# Substitutions in a nanobody against a phage head-to-tail stopper

The target was the head-to-tail stopper from an unclassified Caudoviricetes virus.

Target sequence: MKIEIGHSERALYIIDGLLLHHHGMKYSTMEWLNDIREQIVKAQNKDAFKDEWRVIETFPDYEISGGGIIRTRVAQSVVVQRLDAGGFDYNVKLIQNQFMYDIPVKDILEKTFPELEVE

Starting nanobody, numbered sequentially like the target: QVQLQESGGGLVQPGGSLRLSCAASGSLFTLNAMGWYRQDPGKGRELVALINSDGSTKYAGSVKGRFTISRDNAKNTVYLEMSSLKPEDTAVYYCNAEFYDGEGNALPFWGQGTQVTVSS

Folding the sequences together gives this model.
């Protein structure tokens, strides 16, 4: 009985059952179900890490959440993010050894949360 | 370049008192928060006390009621008044100062540390 199971978990349970018992299922349908499954798992991982904070290895005075928010470790002050010159990606300015660096947030996320597939 | 000058550490008997000072200089930016961390050999760093620009404070549970943090904004200086000192308070105490530039960036800096030793 799946009382109080979240919608994502219920969907994965159903999809896994279909993929396991795929009698007569077309290969294209199996590919489509696997793609949907991957999207649900990515969404679950993003939600699971949204409020988790990890230290940024190359800028150890800062930490990043799974949701991509960056703050200082001691005072927990949020660092403002800005669109890059192309208008597509957010960047942040962080210091290390008294030098300031302009870093894409997606690069920090990919290194710090390898469980997430950052686009 | 920002420099943090710590002073006031030393050797004291249990039950004694010390006052730590940390003065920030060389900043082109607005001082936001200042505080103290301490580190025992072989252990992680512990926040001791933090004071924000609005005067609000945070203390580690182990020092609450014994330590008082304060700041003098005219001098960009933070103080830690330590009383009822215990051997467990023995550590290197590091000052941290965080500045905002006018662009919304938060810029933390650390002092070199000052030794506090509580021993009979």
């Amino acid at each position: 009985m799946k009382i109080e199971i979240g919608h994502s978990e219920r969907a994965l349970y159903i999809i896994d059952g279909l993929l396991l018992h795929h009698h007569g299922m077309k290969y294209s349908t199996m590919e489509w179900l696997n793609d949907i499954r991957e999207q649900i798992v990515k969404a679950q991982n993003k939600d699971a890490f949204k409020d988790e904070w990890r230290v940024i290895e190359t800028f150890p005075d800062y930490e990043i959440s799974g949701g991509g928010i960056i703050r200082t470790r001691v005072a927990q002050s949020v660092v403002v993010q800005r669109l890059d010159a192309g208008g597509f990606d957010y960047n942040v300015k962080l210091i290390q050894n008294q030098f300031m660096y302009d870093i894409p947030v997606k690069d920090i996320l990919e290194k710090t949360f390898p469980e997430l597939e950052v686009e | 370049q920002v420099q943090l000058q710590e002073s006031g550490g030393g050797l004291v008997q249990p039950g004694g008192s010390l006052r730590l000072s940390c003065a920030a200089s060389g900043s082109l930016f607005t001082l936001n928060a200042m505080g103290w961390y301490r580190q025992d050999p072989g252990k992680g760093r512990e926040l001791v006390a933090l004071i924000n620009s609005d005067g609000s404070t945070k203390y580690a549970g182990s020092v609450k009621g014994r330590f008082t943090i304060s700041r003098d904004n005219a001098k960009n200086t933070v103080y830690l008044e330590m009383s009822s000192l215990k051997p467990e308070d023995t550590a290197v105490y590091y000052c941290n100062a965080e500045f905002y530039d006018g662009e919304g960036n938060a810029l933390p800096f650390w002092g070199q540390g000052t030794q506090v030793t509580v021993s009979s």

All structures and binding outcomes here were computed, and none was measured.

## Step 1: E103D

In the binder's CDR3, E103 hydrogen-bonded through its backbone to target R82. The E103D variant was predicted to keep about the affinity of the starting design, which remained the working design. Aspartate preserved the charge and the backbone bond, probably explaining the tolerance, although binder G104 lost its bond to target V80.

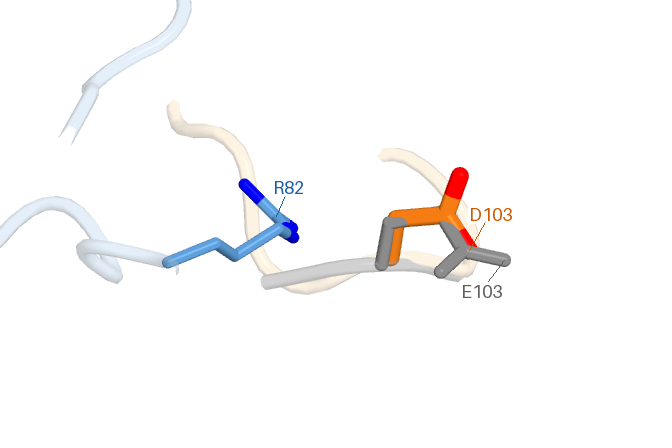
E103D beside target R82, with the old side chain gray, the new one orange and target residues blue. Only one of the repeated predictions is pictured each time, with dashes for its possible hydrogen bonds; some don't hold up in repeat predictions, and the text doesn't count them.

## Step 2: F109L

Binder F109, late in CDR3, rested against target I95 and Q98. Predicted affinity following F109L turned out far lower, and the substitution was dropped. The variant could not be placed reliably on the target. Leucine is also hydrophobic, so this spot may need the breadth of an aromatic ring.

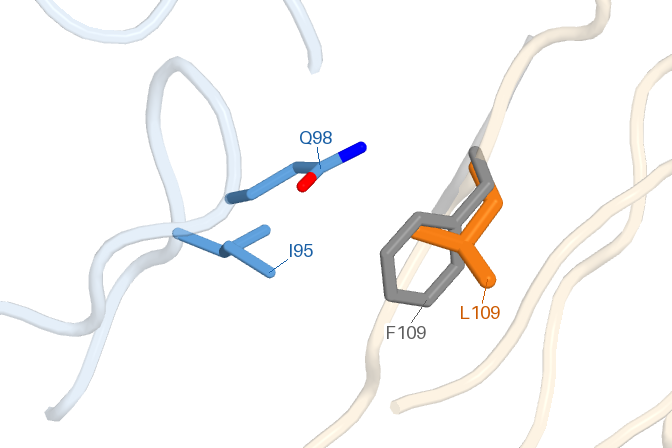
F109L with target I95 and Q98.

## Step 3: G104N

G104 in CDR3 shared a backbone-to-backbone hydrogen bond with target V80. The binder with G104N was expected to bind about as avidly as the working design and was not adopted. Asparagine only grazed V80, but binder Y100 gained a hydrogen bond to target S77 and binder E103 a salt bridge to target K93, perhaps offsetting the loss.

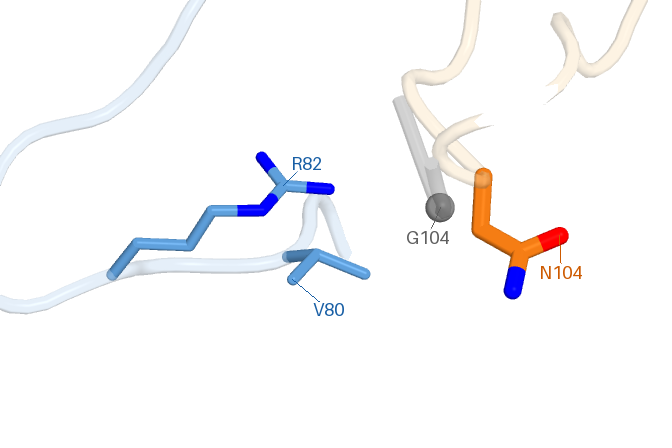
G104N with target V80 and R82.

## Step 4: E98N

Binder E98, in CDR3, lay against target T72 and hydrogen-bonded to both it and S77. With E98N, modelled affinity fell sharply, so glutamate stayed. No dependable complex emerged. Asparagine is shorter and neutral, and probably could not bridge the two hydroxyl-bearing residues as a carboxylate could.

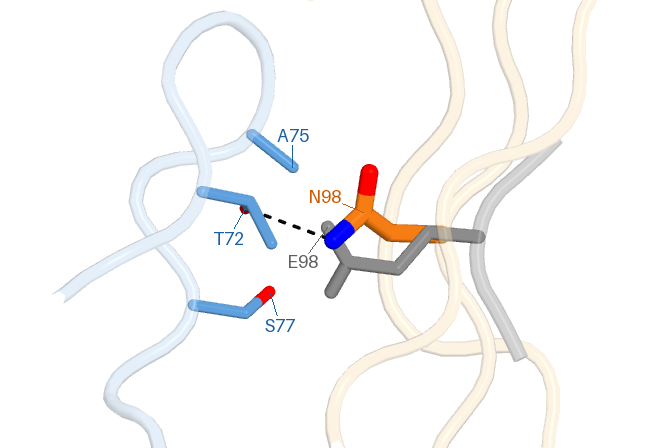
E98N with target T72, A75 and S77.

## Step 5: A106P

A106 in CDR3 made a backbone hydrogen bond to target Y62. The A106P variant was predicted to gain affinity and became the working design.

Proline nestled against target T72, S77, V78 and V79. Binder E103 gained a salt bridge to target R82, binder N105 traded its R82 bond for one to the target's V80 backbone, and binder G104 lost its V80 bond. The ring probably filled space that alanine had left empty, and may have stiffened the loop.

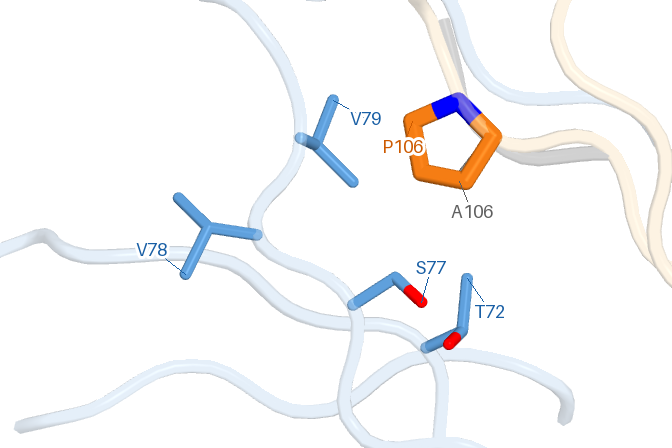
A106P with target T72, S77, V78 and V79.

## Step 6: L107F

The next CDR3 residue, L107, touched target I95 and M100. Computed affinity following L107F came out higher, and it joined A106P in the working design.

Phenylalanine kept both contacts and also reached target K93. Binder P106 gained a backbone bond to target Y62, while binder N105 lost its V80 bond and binder P108 its I95 contact. The larger ring likely covered more of this greasy patch, including the hydrocarbon stem of the lysine.

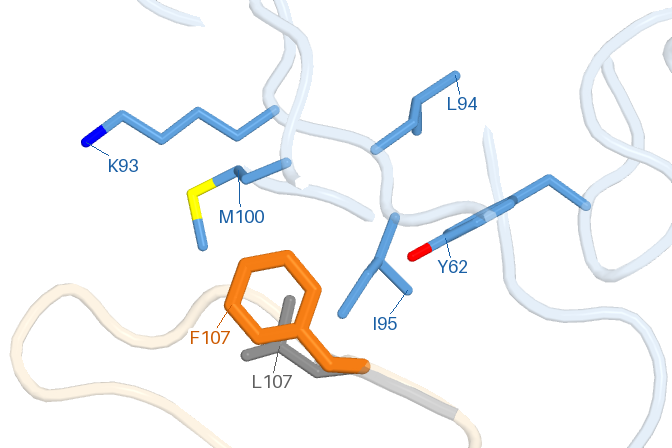
L107F with target Y62, K93, L94, I95 and M100.

## Step 7: Y100W/F107D

In the working design's CDR3, Y100 hydrogen-bonded to target S77, and F107 covered target K93, I95 and M100. The binder with Y100W/F107D was expected to bind far less avidly and was set aside. Its position on the target was uncertain. Putting a charge on a hydrophobic patch seemed costly, but tryptophan also removed the tyrosine hydroxyl, and the effects could not be separated.

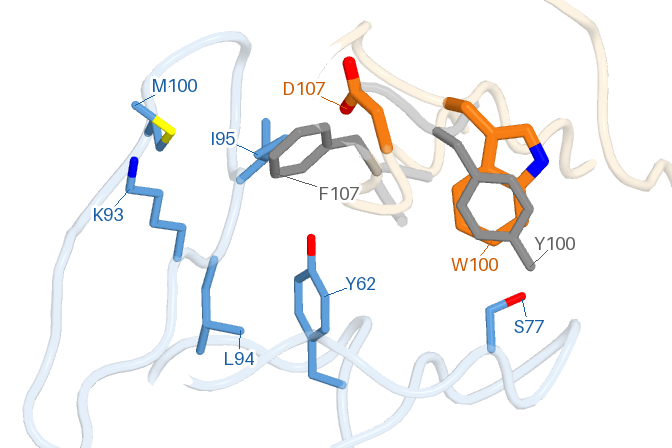
Y100W/F107D with target Y62, S77, K93, I95 and M100.

## Step 8: P108V

P108 in CDR3 sat against target D61, Y62 and T72. When P108V was introduced, predicted affinity fell, and proline was retained. Valine kept D61 and T72 but missed Y62, and binder W110 lost contact with target V74. Proline's ring may both fit the tyrosine and set the course of the following backbone.

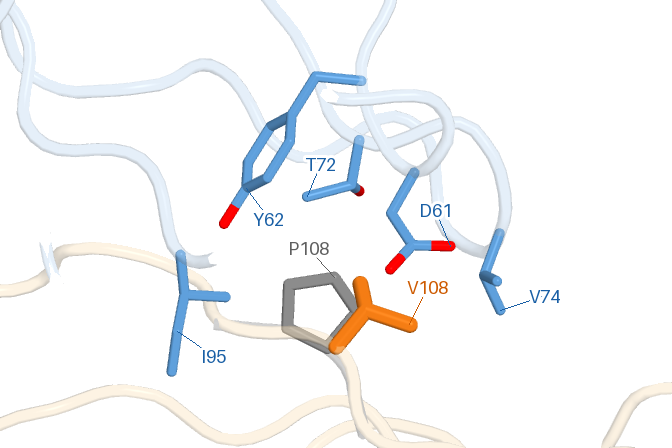
P108V with target D61, Y62, T72, V74 and I95.

## Step 9: P106H

Binder P106 touched target T72, S77, V78 and V79 and bonded through its backbone to Y62. The P106H variant was predicted to roughly match the working design, which stayed unchanged.

Histidine kept the Y62 bond and the S77 contact. Binder G104 regained its bond to target V80, while binder N32 lost its bond to target S77 and binder E103 its salt bridge to target K93. Proline's rigidity was apparently not essential, and another ring could serve.

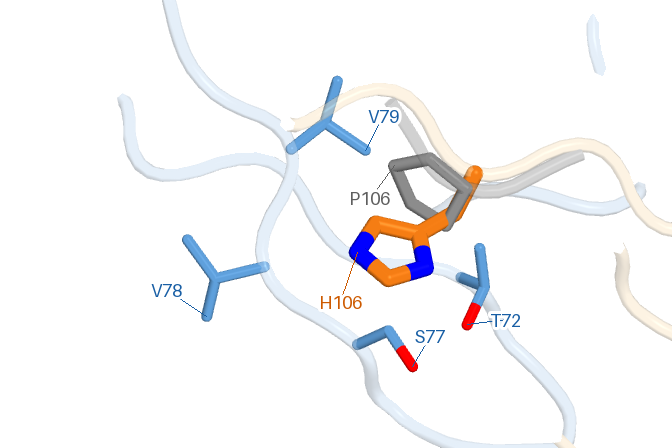
P106H with target T72, S77, V78 and V79.

## Step 10: E103Q/N105I

In CDR3, E103 formed salt bridges with target R82 and K93, and N105 leaned on target V80. Modelled affinity following E103Q/N105I was much lower, and neither was kept.

Glutamine hardly reached K93. Isoleucine settled on target K93, I95 and M100, while binder F107 lost K93 and M100. Binder V2 also lost its bond to target Q98, though binder L50 and K58 found new contacts. Lost charge pairing and competition for the phenylalanine's patch could both have contributed.

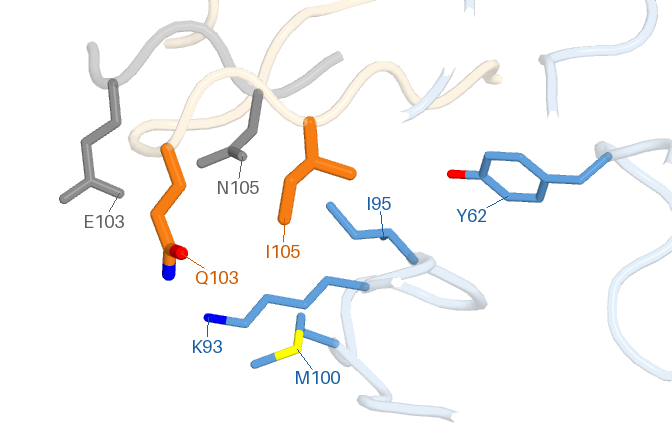
E103Q/N105I with target Y62, K93, I95 and M100, the old binder laid onto the new pose.

## Step 11: E103G/F107L

This pair replaced binder E103, with its salt bridges to target R82 and K93, and binder F107, on target K93, I95 and M100. The binder with E103G/F107L was expected to bind less avidly, so the working design stood.

Glycine merely brushed target V80, and leucine touched only I95 and M100. Binder N105 gained bonds to the target's V80 and K93 backbone, but binder P106 lost its bond to target Y62. Undoing step 6 could account for the decline, leaving glycine's share unknown.

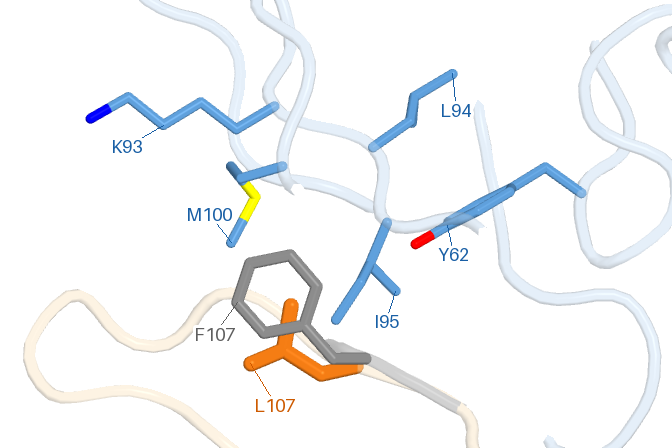
F107L with target Y62, K93, L94, I95 and M100.

## Step 12: E98Y/N105W

Binder E98 bonded to target T72 and S77, while binder N105 touched target V80. With E98Y/N105W, computed affinity dropped steeply, and both were discarded. The model found no trustworthy arrangement. Losing the glutamate may have sufficed, as in step 4, so little could be concluded about tryptophan.

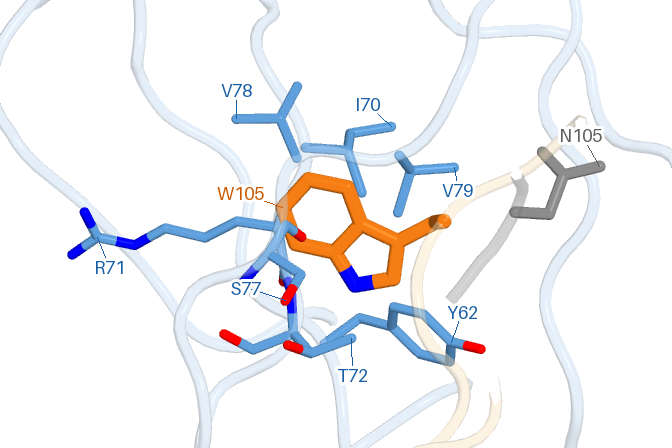
N105W near target Y62, T72, S77, V78 and V79, the variant laid onto the earlier design's pose.

## Step 13: P108K

Binder P108 lay against target D61, Y62 and T72. The P108K variant was predicted to lose much of its affinity and was not carried forward. It had no convincing pose, despite the prospect of pairing lysine with D61. Together with valine's result, this suggested that a compact ring mattered more here than complementary charge.

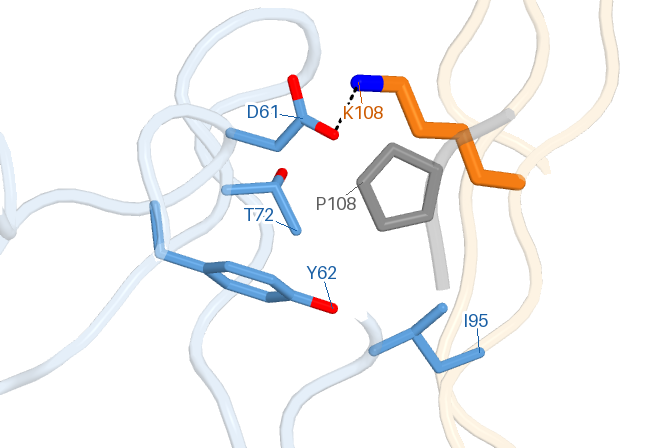
P108K with target D61, Y62, T72 and I95.

## Step 14: E103Y/N105Q

Binder E103 paired with target R82 and K93, and binder N105 contacted target V80. Predicted affinity following E103Y/N105Q turned out far lower, leaving the working design in place. The complex could not be modelled with confidence. Removing an acid near two basic residues was a plausible cause, but neither substitution was tested alone.

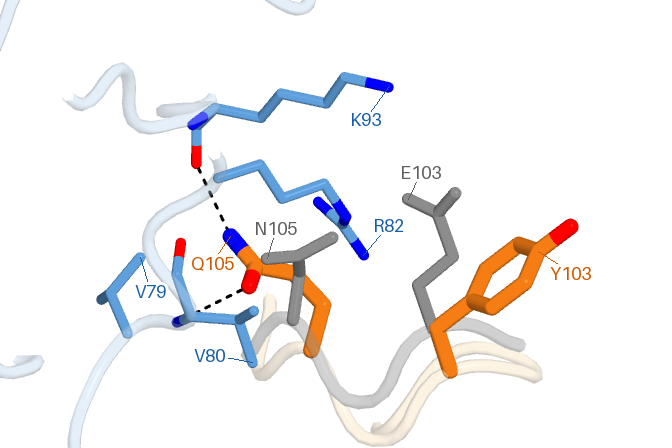
E103Y/N105Q with target V79, V80, R82 and K93.

## Step 15: N96S

N96, at the base of CDR3, touched target V74. The binder with N96S was expected to bind less avidly and was passed over.

Serine still met V74, and binder Y37 and L50 gained contacts along target R73 to A75. However, binder N32, P106 and F107 lost their links to target S77, Y62 and K93, respectively. The smaller side chain may have let the nanobody shift at the expense of its loop contacts.

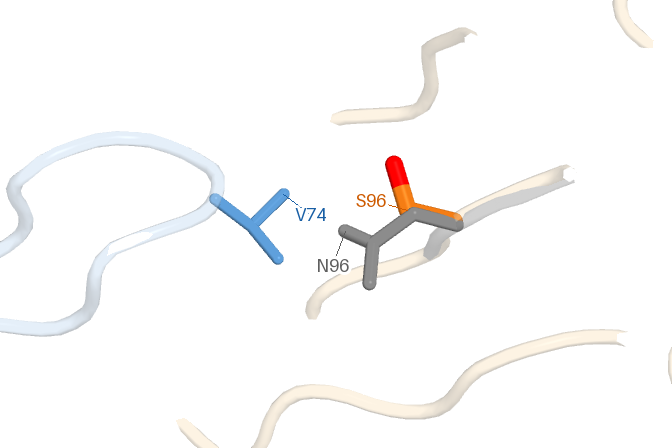
N96S with target V74.

## Step 16: N96R

Binder N96 was again the starting point, resting on target V74. On introducing N96R, modelled affinity fell a long way, and asparagine stayed. No reliable binding mode was found. A long, charged side chain probably suited the valine poorly, and nearby target R73 may have repelled it.

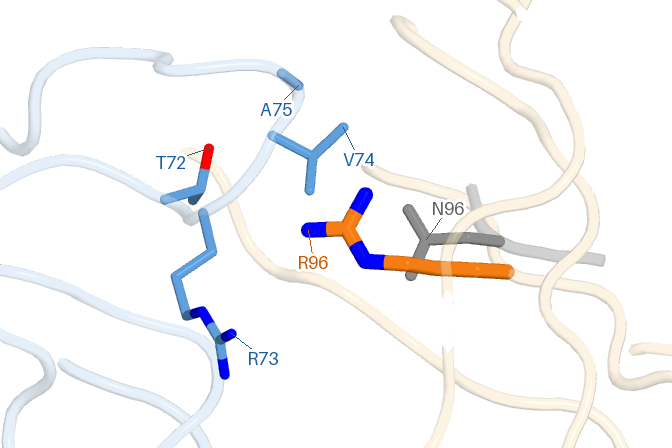
N96R with target T72, R73, V74 and A75.

## Step 17: E98T/Y100P

Binder E98 and Y100 both hydrogen-bonded to target S77, and E98 also to target T72. The E98T/Y100P variant was predicted to lose affinity heavily and was dropped. Its placement was unresolved. Threonine may have been too short to keep the glutamate's bonds, while proline removed a hydroxyl and could have bent the loop.

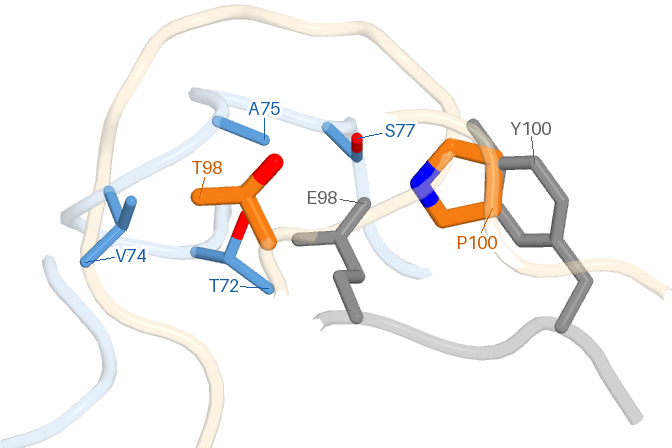
E98T/Y100P with target T72, V74, A75 and S77, the variant laid onto the earlier design's pose.

## Step 18: G104T

By now, binder G104 only skimmed target V80. Computed affinity following G104T came out far lower, so glycine was kept.

Threonine skimmed V80 too. Binder N105 gained bonds to the target's V80 and K93 backbone, but binder E103 and F107 both lost K93, and binder P106 lost its bond to target Y62. Asparagine had been tolerated in the starting design, and it adopts glycine-like turns more readily than branched threonine does, so backbone shape may have been the issue.

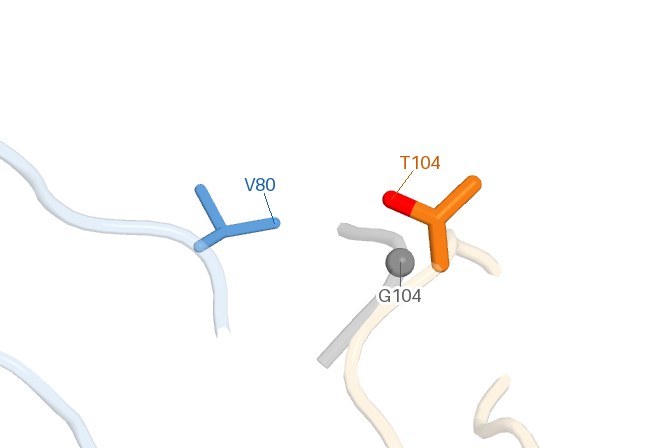
G104T with target V80.

## Step 19: L31I/N96F

L31 in the binder's CDR1 had no consistent target contact, while binder N96 touched target V74. The binder with L31I/N96F was expected to bind more avidly, and both substitutions entered the working design.

Isoleucine likewise had no lasting contact. Phenylalanine lay against V74, which binder L50 now touched as well. A more hydrophobic cradle for the valine would fit this result and those for serine and arginine, although an indirect contribution from L31I could not be excluded.

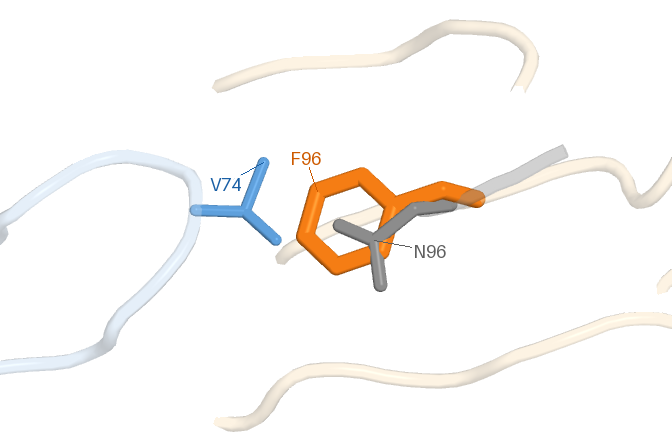
N96F with target V74.

## The final design and what the target wants

The best design carried L31I/N96F/A106P/L107F. It was predicted to bind far better than the start, with moderate confidence in the modelled interface.

Final sequence: QVQLQESGGGLVQPGGSLRLSCAASGSLFTINAMGWYRQDPGKGRELVALINSDGSTKYAGSVKGRFTISRDNAKNTVYLEMSSLKPEDTAVYYCFAEFYDGEGNPFPFWGQGTQVTVSS

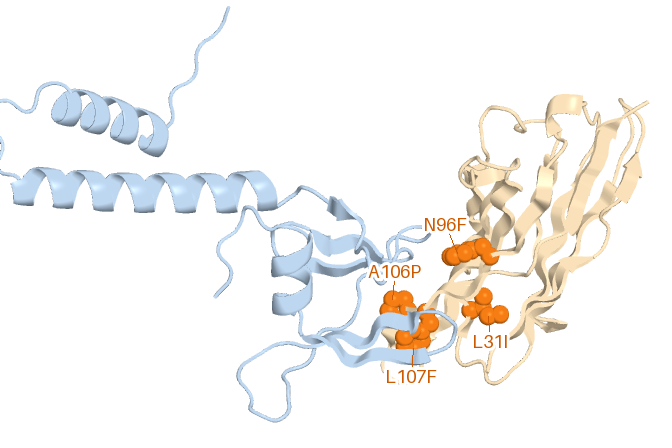
The final complex, with the target pale blue, the binder pale orange and the side chains that differ from the start as orange spheres.

The predictions favored an interface carried mainly by CDR3, with two hydrophobic areas. Aromatic rings at binder 107 and 109 covered target I95 and its neighbors K93, M100 and Q98, and leucine did worse at either position. Target V74 was surrounded by binder Y37, L50, F96 and W110, with phenylalanine at 96 supported only alongside L31I.

Between these areas, the models preferred glutamate at binder 98, bonding to target T72 and S77, with binder N32 and Y100 also engaging S77. They favored proline at binder 108 against target D61 and Y62, and proline or histidine at 106. An acid at binder 103, near target K93 and R82, looked worth keeping, though its removal was never tested alone.

The predictions argued against charge on the hydrophobic patches, serine or arginine at binder 96, threonine at 104, and valine or lysine at 108. Every pair that replaced binder N105 also fared badly, so asparagine remained the cautious choice there.